# A nanobody against imidazoleglycerol-phosphate dehydratase

The target was imidazoleglycerol-phosphate dehydratase from Rhodobacterales.

Target sequence: MKYLIAAACVAVAGAGMALAEPVVGTWKTEVDDGAYAHVAMSKCGAKICGKIAKAFDANGPIASENVGKQLVWDMEPAGDGSYGSGKIWQPSTGKVFKSKMSLNGNVLNVSGCVGPFCKKQTWTRVN

Starting nanobody (VHH), numbered sequentially along the chain: EVQLVESGGGLVQAGGSLRLSCVASGILVREEIMAWYRQPPGNERDWVATIFEDLTGYADSVKGRFTVSRDNAKNTLYLQMNSLEPEDTATYYCWDVFKDIWGQGTLVTVSS

Predicted starting complex, target first:
């Protein structure tokens, strides 16, 4: 029967759409106070979360009490590489800000915001 | 070390004008989200205005009377206060929002 091939193609298309989340992976942050991190971005339910996986200074890997802590959370995919309504923790002050992100290939723009005023960092994909 | 130093406060009659200054060191005001807050006697600090790049925002109580601005060459934040009312009496602070650094404040007293 000619229709068995068509049914298999439809099932494959549906599965592909449900599984793709291109922000998932490891990201290198900008340098802040002489240090930077690798952040592991993953799904946390329908949202996106990021944990500090490793910390670095100019000389290489360093011990950090922040490893394992959430840096980004509650981030909601909005389509076309946009993510909003999230939160970001600023380790240097202990403060939490509203956050949004935009993904463009191997570049992730991550912002902390107070109302309409946002300050952006650019993270680069590690894996 | 980051420091913010406010000046320009004083006694002014209702209806008058005053310009406050906040001189920054250890940061560049053009690169920061900067704000003015005020603390009326015996009250909490209230937001007044915020500036970053070409964006400004104001509390409803000061819209149309107050203007926040900056001079990047002098690394200075300003608050122009016009049509002052007795309710504007407060200690005024500048604040680097993301670095969480406050100035020492400058007292403004508006007499009736």
């Amino acid at each position: 029967m000619k229709y068995l091939i068509a049914a298999a193609c439809v099932a494959v298309a549906g599965a592909g759409m449900a599984l793709a989340e291109p922000v998932v992976g490891t990201w290198k942050t900008e340098v802040d106070d002489g240090a930077y991190a690798h952040v592991a971005m993953s799904k946390c339910g329908a949202k996106i979360c990021g944990k500090i996986a490793k910390a670095f200074d100019a000389n290489g890997p360093i011990a950090s009490e922040n490893v394992g802590k959430q840096l980004v959370w509650d981030m909601e995919p909005a389509g076309d590489g946009s993510y909003g309504s999230g939160k970001i923790w600023q380790p240097s002050t202990g403060k939490v800000f509203k956050s949004k992100m935009s993904l463009n290939g191997n570049v992730l723009n991550v912002s902390g915001c107070v109302g309409p005023f946002c300050k952006k960092q650019t993270w680069t994909r590690v894996n | 070390e980051v420091q913010l130093v406010e000046s320009g406060g004083g006694l002014v009659q209702a209806g008058g004008s005053l310009r406050l200054s906040c001189v920054a060191s250890g940061i560049l005001v053009r690169e920061e989200i900067m704000a003015w807050y005020r603390q009326p006697p015996g009250n909490e600090r209230d937001w007044v205005a915020t500036i970053f790049e070409d964006l400004t925002g104001y509390a409803d109580s000061v819209k149309g009377r107050f203007t926040v601005s900056r001079d990047n060459a002098k690394n200075t934040l300003y608050l122009q206060m016009n049509s002052l009312e007795p309710e504007d009496t407060a200690t005024y602070y500048c604040w680097d929002v993301f670095k969480d650094i406050w100035g020492q404040g400058t007292l403004v007293t508006v007499s009736s």

None of these binders was made or assayed; every structure and outcome is a computed prediction.

## CDR2 and CDR1 around target F117

The first variant changed L to F at position 55, in CDR2, where the leucine lay against target F117. It ranked lower than the starting design, which served as the reference until a variant outranked it. No reliable binding pose emerged, so poor accommodation of the larger, stiffer ring was only a possible explanation.

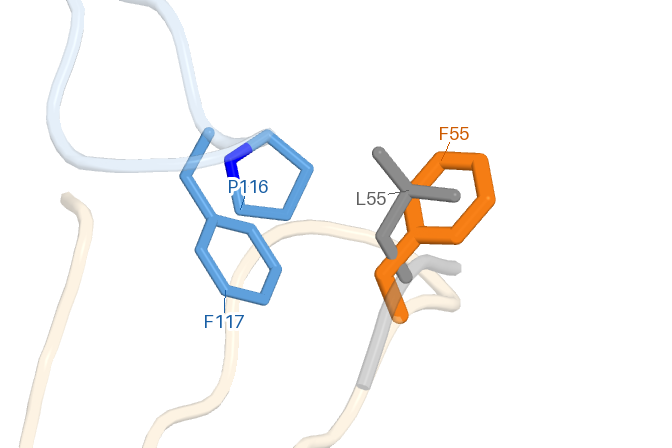
L to F at position 55, with the old side chain in gray, the new one in orange, and target P116 and F117 in blue. These views use one predicted model apiece and draw its polar contacts as dashes; the text goes by what most predictions agree on, which may be fewer bonds.

Two substitutions came next: I to A at position 33, in CDR1, and T to A at position 56, in CDR2. The isoleucine had packed against target F117 and C118, while the threonine only grazed F117. The calculation strongly disfavored the pair and could not place the binder with confidence. Loss of the isoleucine's nonpolar surface was a plausible cause, although neither substitution was tried alone.

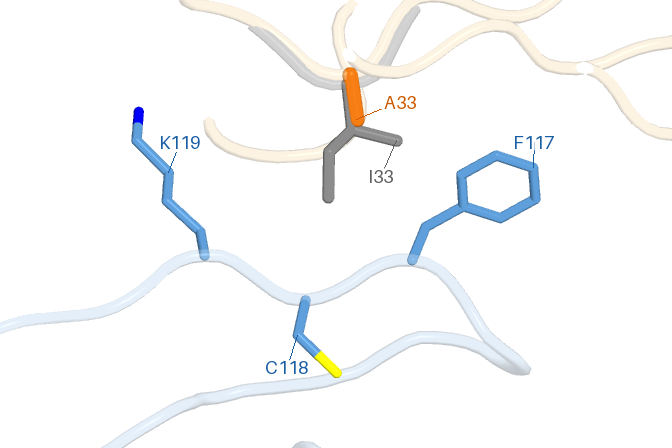
I to A at position 33, overlaid on the reference pose, with target F117, C118 and K119.

## The aromatic residues of CDR3 and CDR2

In CDR3, F to L at position 98 replaced a residue that touched target F97, G112, C113, V114 and K119 and hydrogen-bonded through its backbone to target Q90. This was predicted to impair binding severely. The new pose was uncertain, but leucine is also hydrophobic, which suggested that the site depended on the ring's size or flat shape.

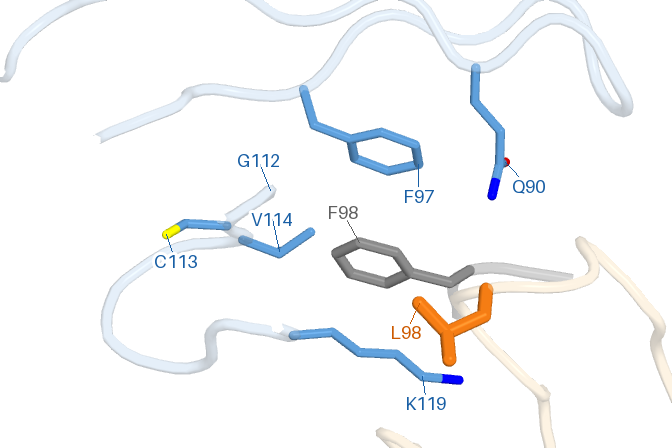
F to L at position 98, overlaid on the reference pose, among target Q90, F97, G112, C113, V114 and K119.

Another variant combined T to V at position 50 with F to W at position 52, both in CDR2. The threonine had rested on target F117, and the phenylalanine had brushed F117 and C118. Together the substitutions were expected to hurt. Without a dependable pose, the lost hydroxyl and the enlarged ring were both possible causes.

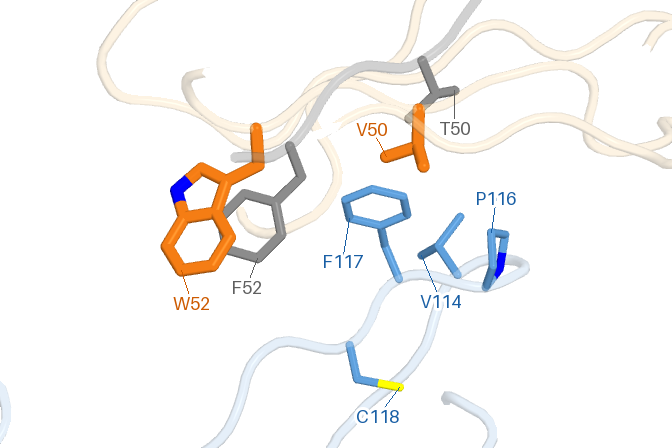
T to V at position 50 and F to W at position 52, with target V114, P116, F117 and C118.

F to Y at position 98 added a hydroxyl to the ring that lay against target F97 and the stretch from G112 to V114. The variant ranked far lower, and its placement was unresolved. A largely nonpolar site may have offered the hydroxyl neither room nor a hydrogen-bond partner.

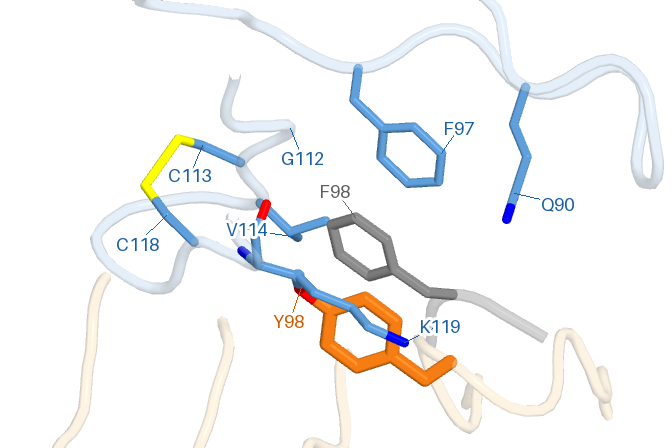
F to Y at position 98, with target residues including Q90, F97, V114 and K119.

## Acidic residues facing the target's lysines

In CDR1, E to D at position 31 was paired with E to Q at position 32. Binder E31 had only skimmed target K119, whereas E32 formed a salt bridge with it. The calculation disfavored this variant and gave no trustworthy pose. Neutral glutamine cannot form a salt bridge, which offered a likely reason, though the shorter side chain at 31 could have contributed.

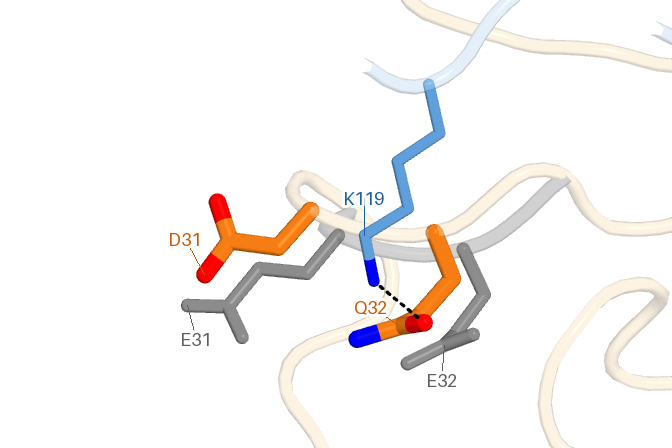
E to D at position 31 and E to Q at position 32, with target K119.

D to E at position 100 lengthened a CDR3 residue that both packed against target K95 and formed a salt bridge with it. The substitution was predicted to impair binding. Its contacts could not be assigned, but since the charge was unchanged, the reach of the side chain probably mattered.

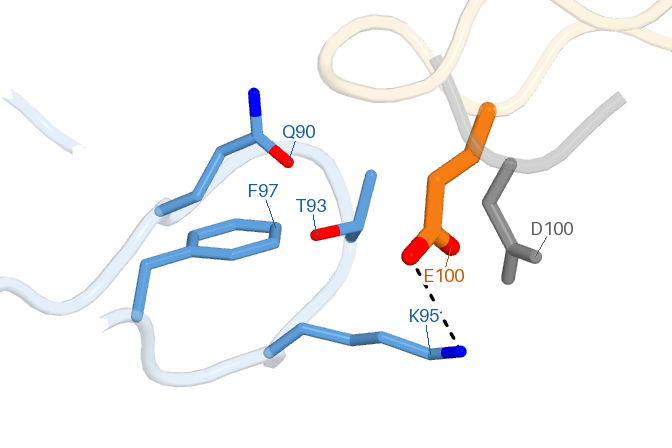
D to E at position 100, with target Q90, T93, K95 and F97.

## The target segment from P116 to K119

The next variant carried L to K at position 55 and G to L at position 57, both in CDR2. Binder L55 had lain against target F117, which G57 scarcely reached. This variant ranked far higher and became the reference, carrying both substitutions forward.

Both new side chains packed against target P116 and F117, and K55 also hydrogen-bonded to the backbone of P116. Elsewhere, binder I33 lost its contact with target C118. Leucine plausibly supplied nonpolar surface where glycine had none, while lysine offered a hydrocarbon stem for packing and a tip able to donate hydrogen bonds. The share owed to each was not separated.

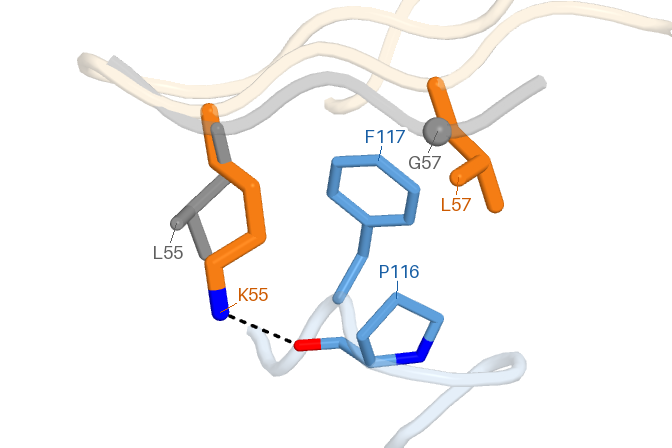
L to K at position 55 and G to L at position 57, with target P116 and F117.

I to V at position 33 trimmed a CDR1 side chain that touched target F117. The ranking hardly moved, and the reference kept its isoleucine. Valine still met F117 and also reached target K119, so a slightly smaller branched residue appeared sufficient.

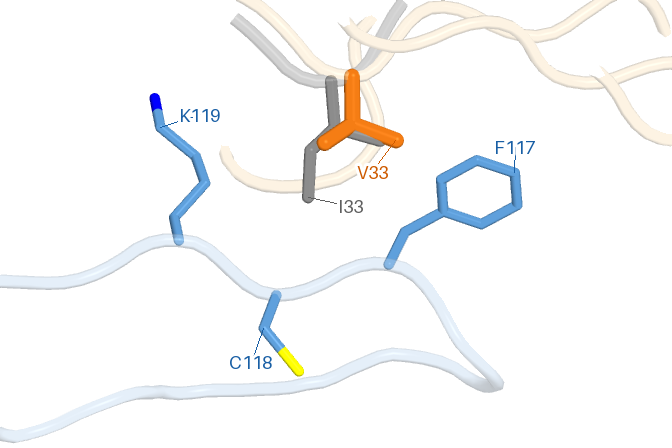
I to V at position 33, with target F117, C118 and K119.

F to H at position 52 altered a CDR2 ring that, in this reference, leaned on target F117, C118 and K119. The change was expected to hurt. Histidine kept the F117 contact and hydrogen-bonded to the backbone of C118, but no longer packed against C118 or K119. The new bond may not have repaid the cost of taking a polar ring out of water.

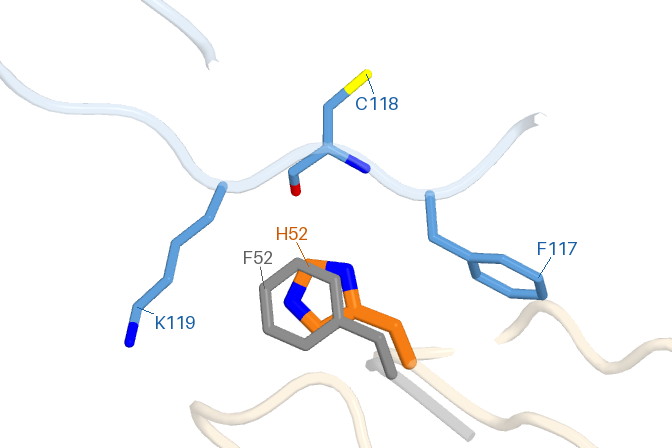
F to H at position 52, with target F117, C118 and K119.

F to G at position 52 removed that same side chain from target F117, C118 and K119 altogether. The calculation favored the variant, which became the new reference. Glycine made only glancing contact with F117, so the contacts did not explain the gain. Relief of crowding or greater backbone freedom may have let the loop settle better.

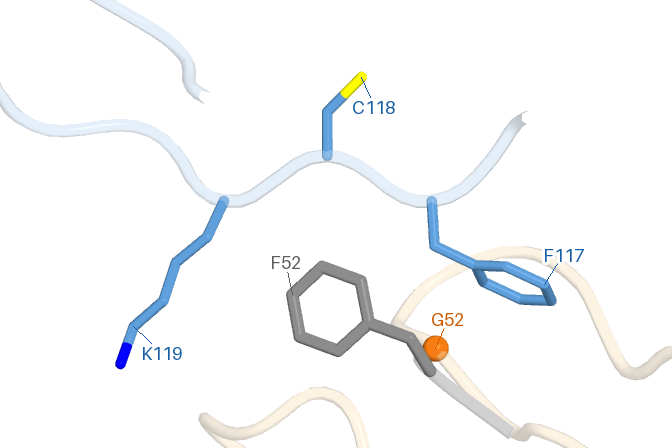
F to G at position 52, with target F117, C118 and K119.

## The edge of CDR1

R to E at position 30 reversed the charge of a residue with no persistent target contact. Predicted binding was essentially unchanged, and the substitution was not retained. Glutamate found no lasting partner either, consistent with a position outside the interface.

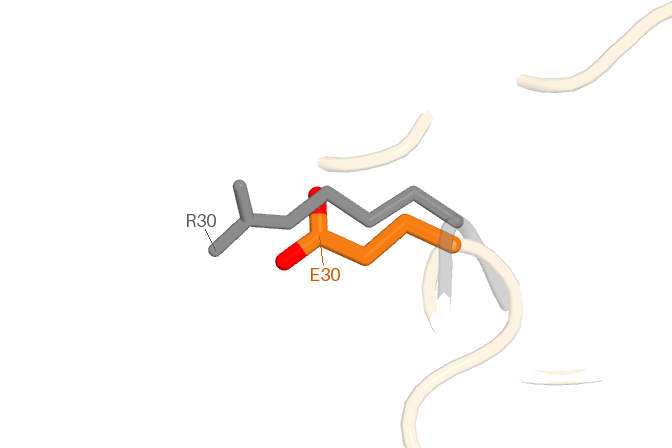
R to E at position 30, with no target residue near enough to be drawn.

## The nonpolar contacts of CDR2 and CDR3

One variant joined I to V at position 51 with L to P at position 57. The isoleucine had been at the fringe of target F117, and the leucine directly against it. The pair ranked far lower. V51 made no sustained contact, and although P57 still touched F117, binder K55 no longer did. Proline's constrained backbone may have reshaped CDR2, but an effect of the valine could not be excluded.

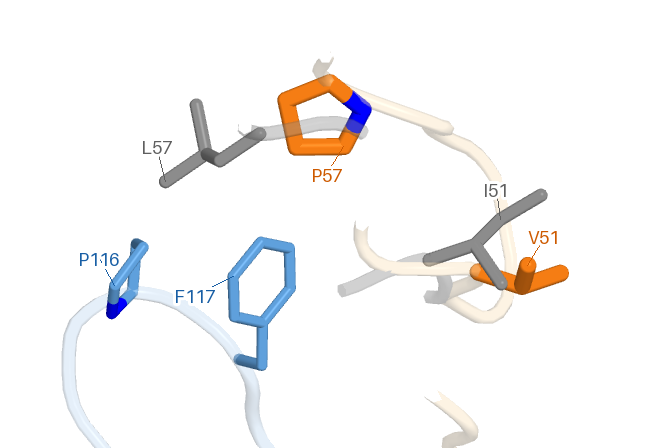
I to V at position 51 and L to P at position 57, with target P116 and F117.

G to F at position 52 was then combined with L to I at position 57. The glycine had hardly met target F117, while the leucine packed against it. This combination was disfavored by the calculation. F52 contacted F117, and I57 contacted both P116 and F117, so added contact did not ensure a higher rank. The result fitted the earlier preference for glycine at 52 and left the effect of isoleucine open.

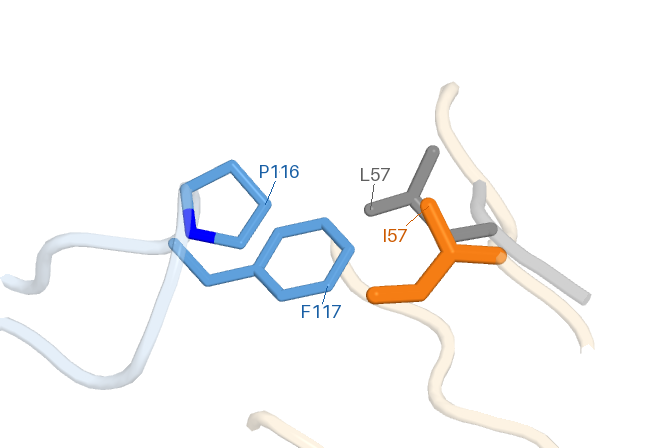
L to I at position 57, with target P116 and F117.

T to P at position 50 came together with K to L at position 55. The threonine had touched target F117; the lysine had packed against P116 and F117 and bonded to the P116 backbone. The variant was expected to hurt binding greatly.

P50 stayed on F117, but L55 had no stable target contact. Farther away, binder E32 lost its salt bridge to target K119, and binder F98 lost its hydrogen bond to target Q90 while gaining contact with F117. These distant changes suggested that the whole binder had shifted, through either substitution or both.

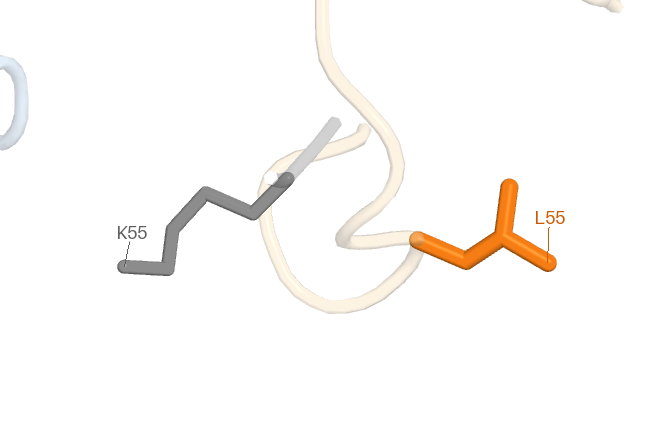
K to L at position 55, with the reference binder overlaid on the new pose and no target residue near enough to be drawn.

L to G at position 57 and F to H at position 98 changed both loops at once. The leucine had lain on target F117, and the phenylalanine had engaged target Q90, F97, G112 to V114, and K119. The variant ranked far below the reference and had no convincing pose. Thinning the nonpolar contact in both places was a likely cause, though the separate costs were unknown.

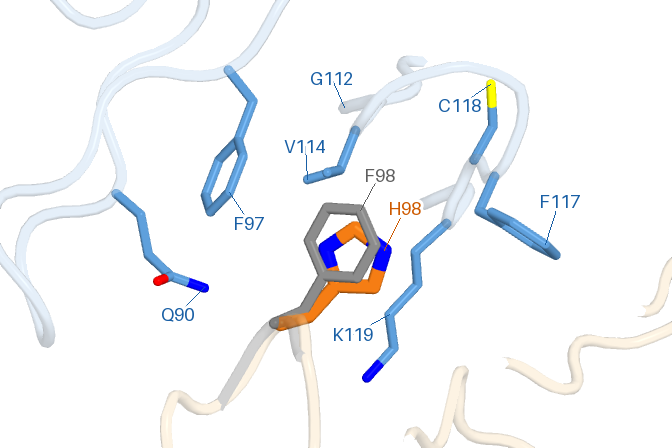
F to H at position 98, overlaid on the reference pose, with target residues including Q90, F97, V114 and F117.

T to K at position 50 put a long, charged side chain where threonine had met target F117. This was predicted to impair binding. Lysine still touched F117, so the contacts gave no clear reason; its charge or length may have suited the nonpolar surroundings poorly.

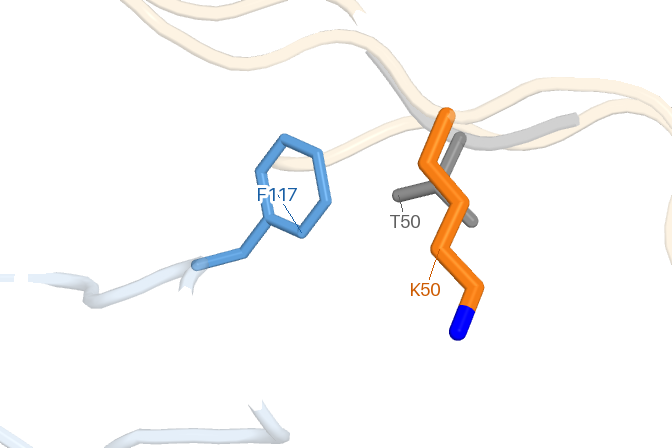
T to K at position 50, with target F117.

T to S at position 50 and L to V at position 57 each removed a carbon from a side chain that packed against target F117. The calculation disfavored the pair. Both smaller residues kept that contact, and one or both perhaps covered the ring less closely.

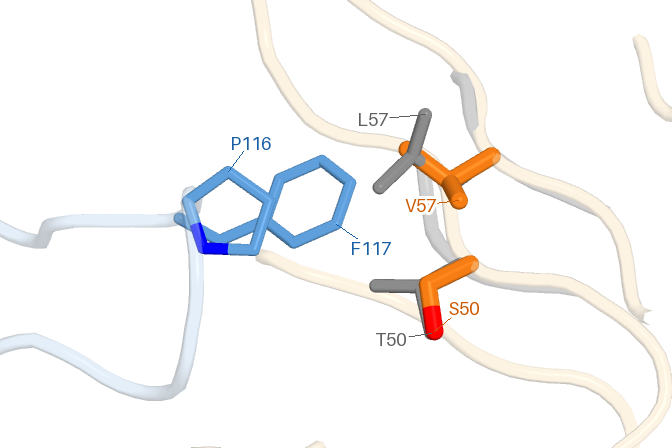
T to S at position 50 and L to V at position 57, with target P116 and F117.

## The interface as a whole

The best design carried L to K at position 55, G to L at position 57 and F to G at position 52. It ranked far higher than the starting design, and its interface was predicted with moderate confidence.

Final sequence: EVQLVESGGGLVQAGGSLRLSCVASGILVREEIMAWYRQPPGNERDWVATIGEDKTLYADSVKGRFTVSRDNAKNTLYLQMNSLEPEDTATYYCWDVFKDIWGQGTLVTVSS

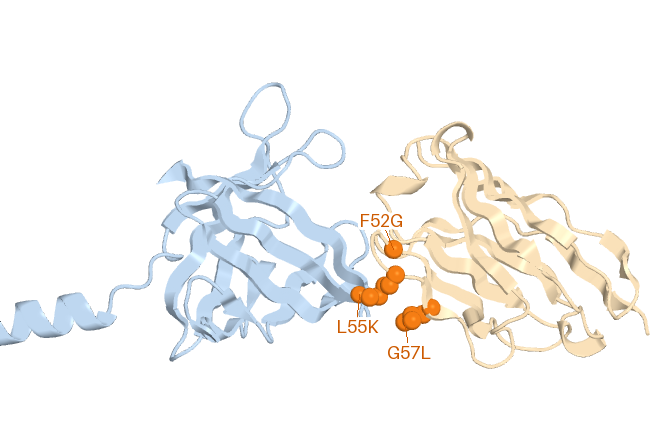
The final complex, with the target in pale blue, the binder in pale orange, and side chains that differ from the start as orange spheres.

In this model, binder I33, T50, K55 and L57 surrounded target F117, and K55 bonded to the backbone of target P116. Binder F98 kept its original contacts, and V97 lay against target V114. Salt bridges joined binder E32 to target K119 and binder K99 to target D32, although K99 also sat near the like charge of K119. Binder D100 still packed against target K95, without its initial salt bridge.

The predictions favored a binder that enclosed target F117 and kept phenylalanine at 98 against target F97 and G112 to V114. Around F117, they favored lysine at 55 together with leucine at 57, threonine at 50, isoleucine or valine at 33, and glycine over a ring at 52. Facing the target's lysines, they favored keeping the glutamates at 31 and 32 and the short aspartate at 100. They disfavored leucine or tyrosine at 98, phenylalanine at 55 and lysine at 50, as well as the combinations that put proline into CDR2, alanine at 33 or a smaller residue at 57.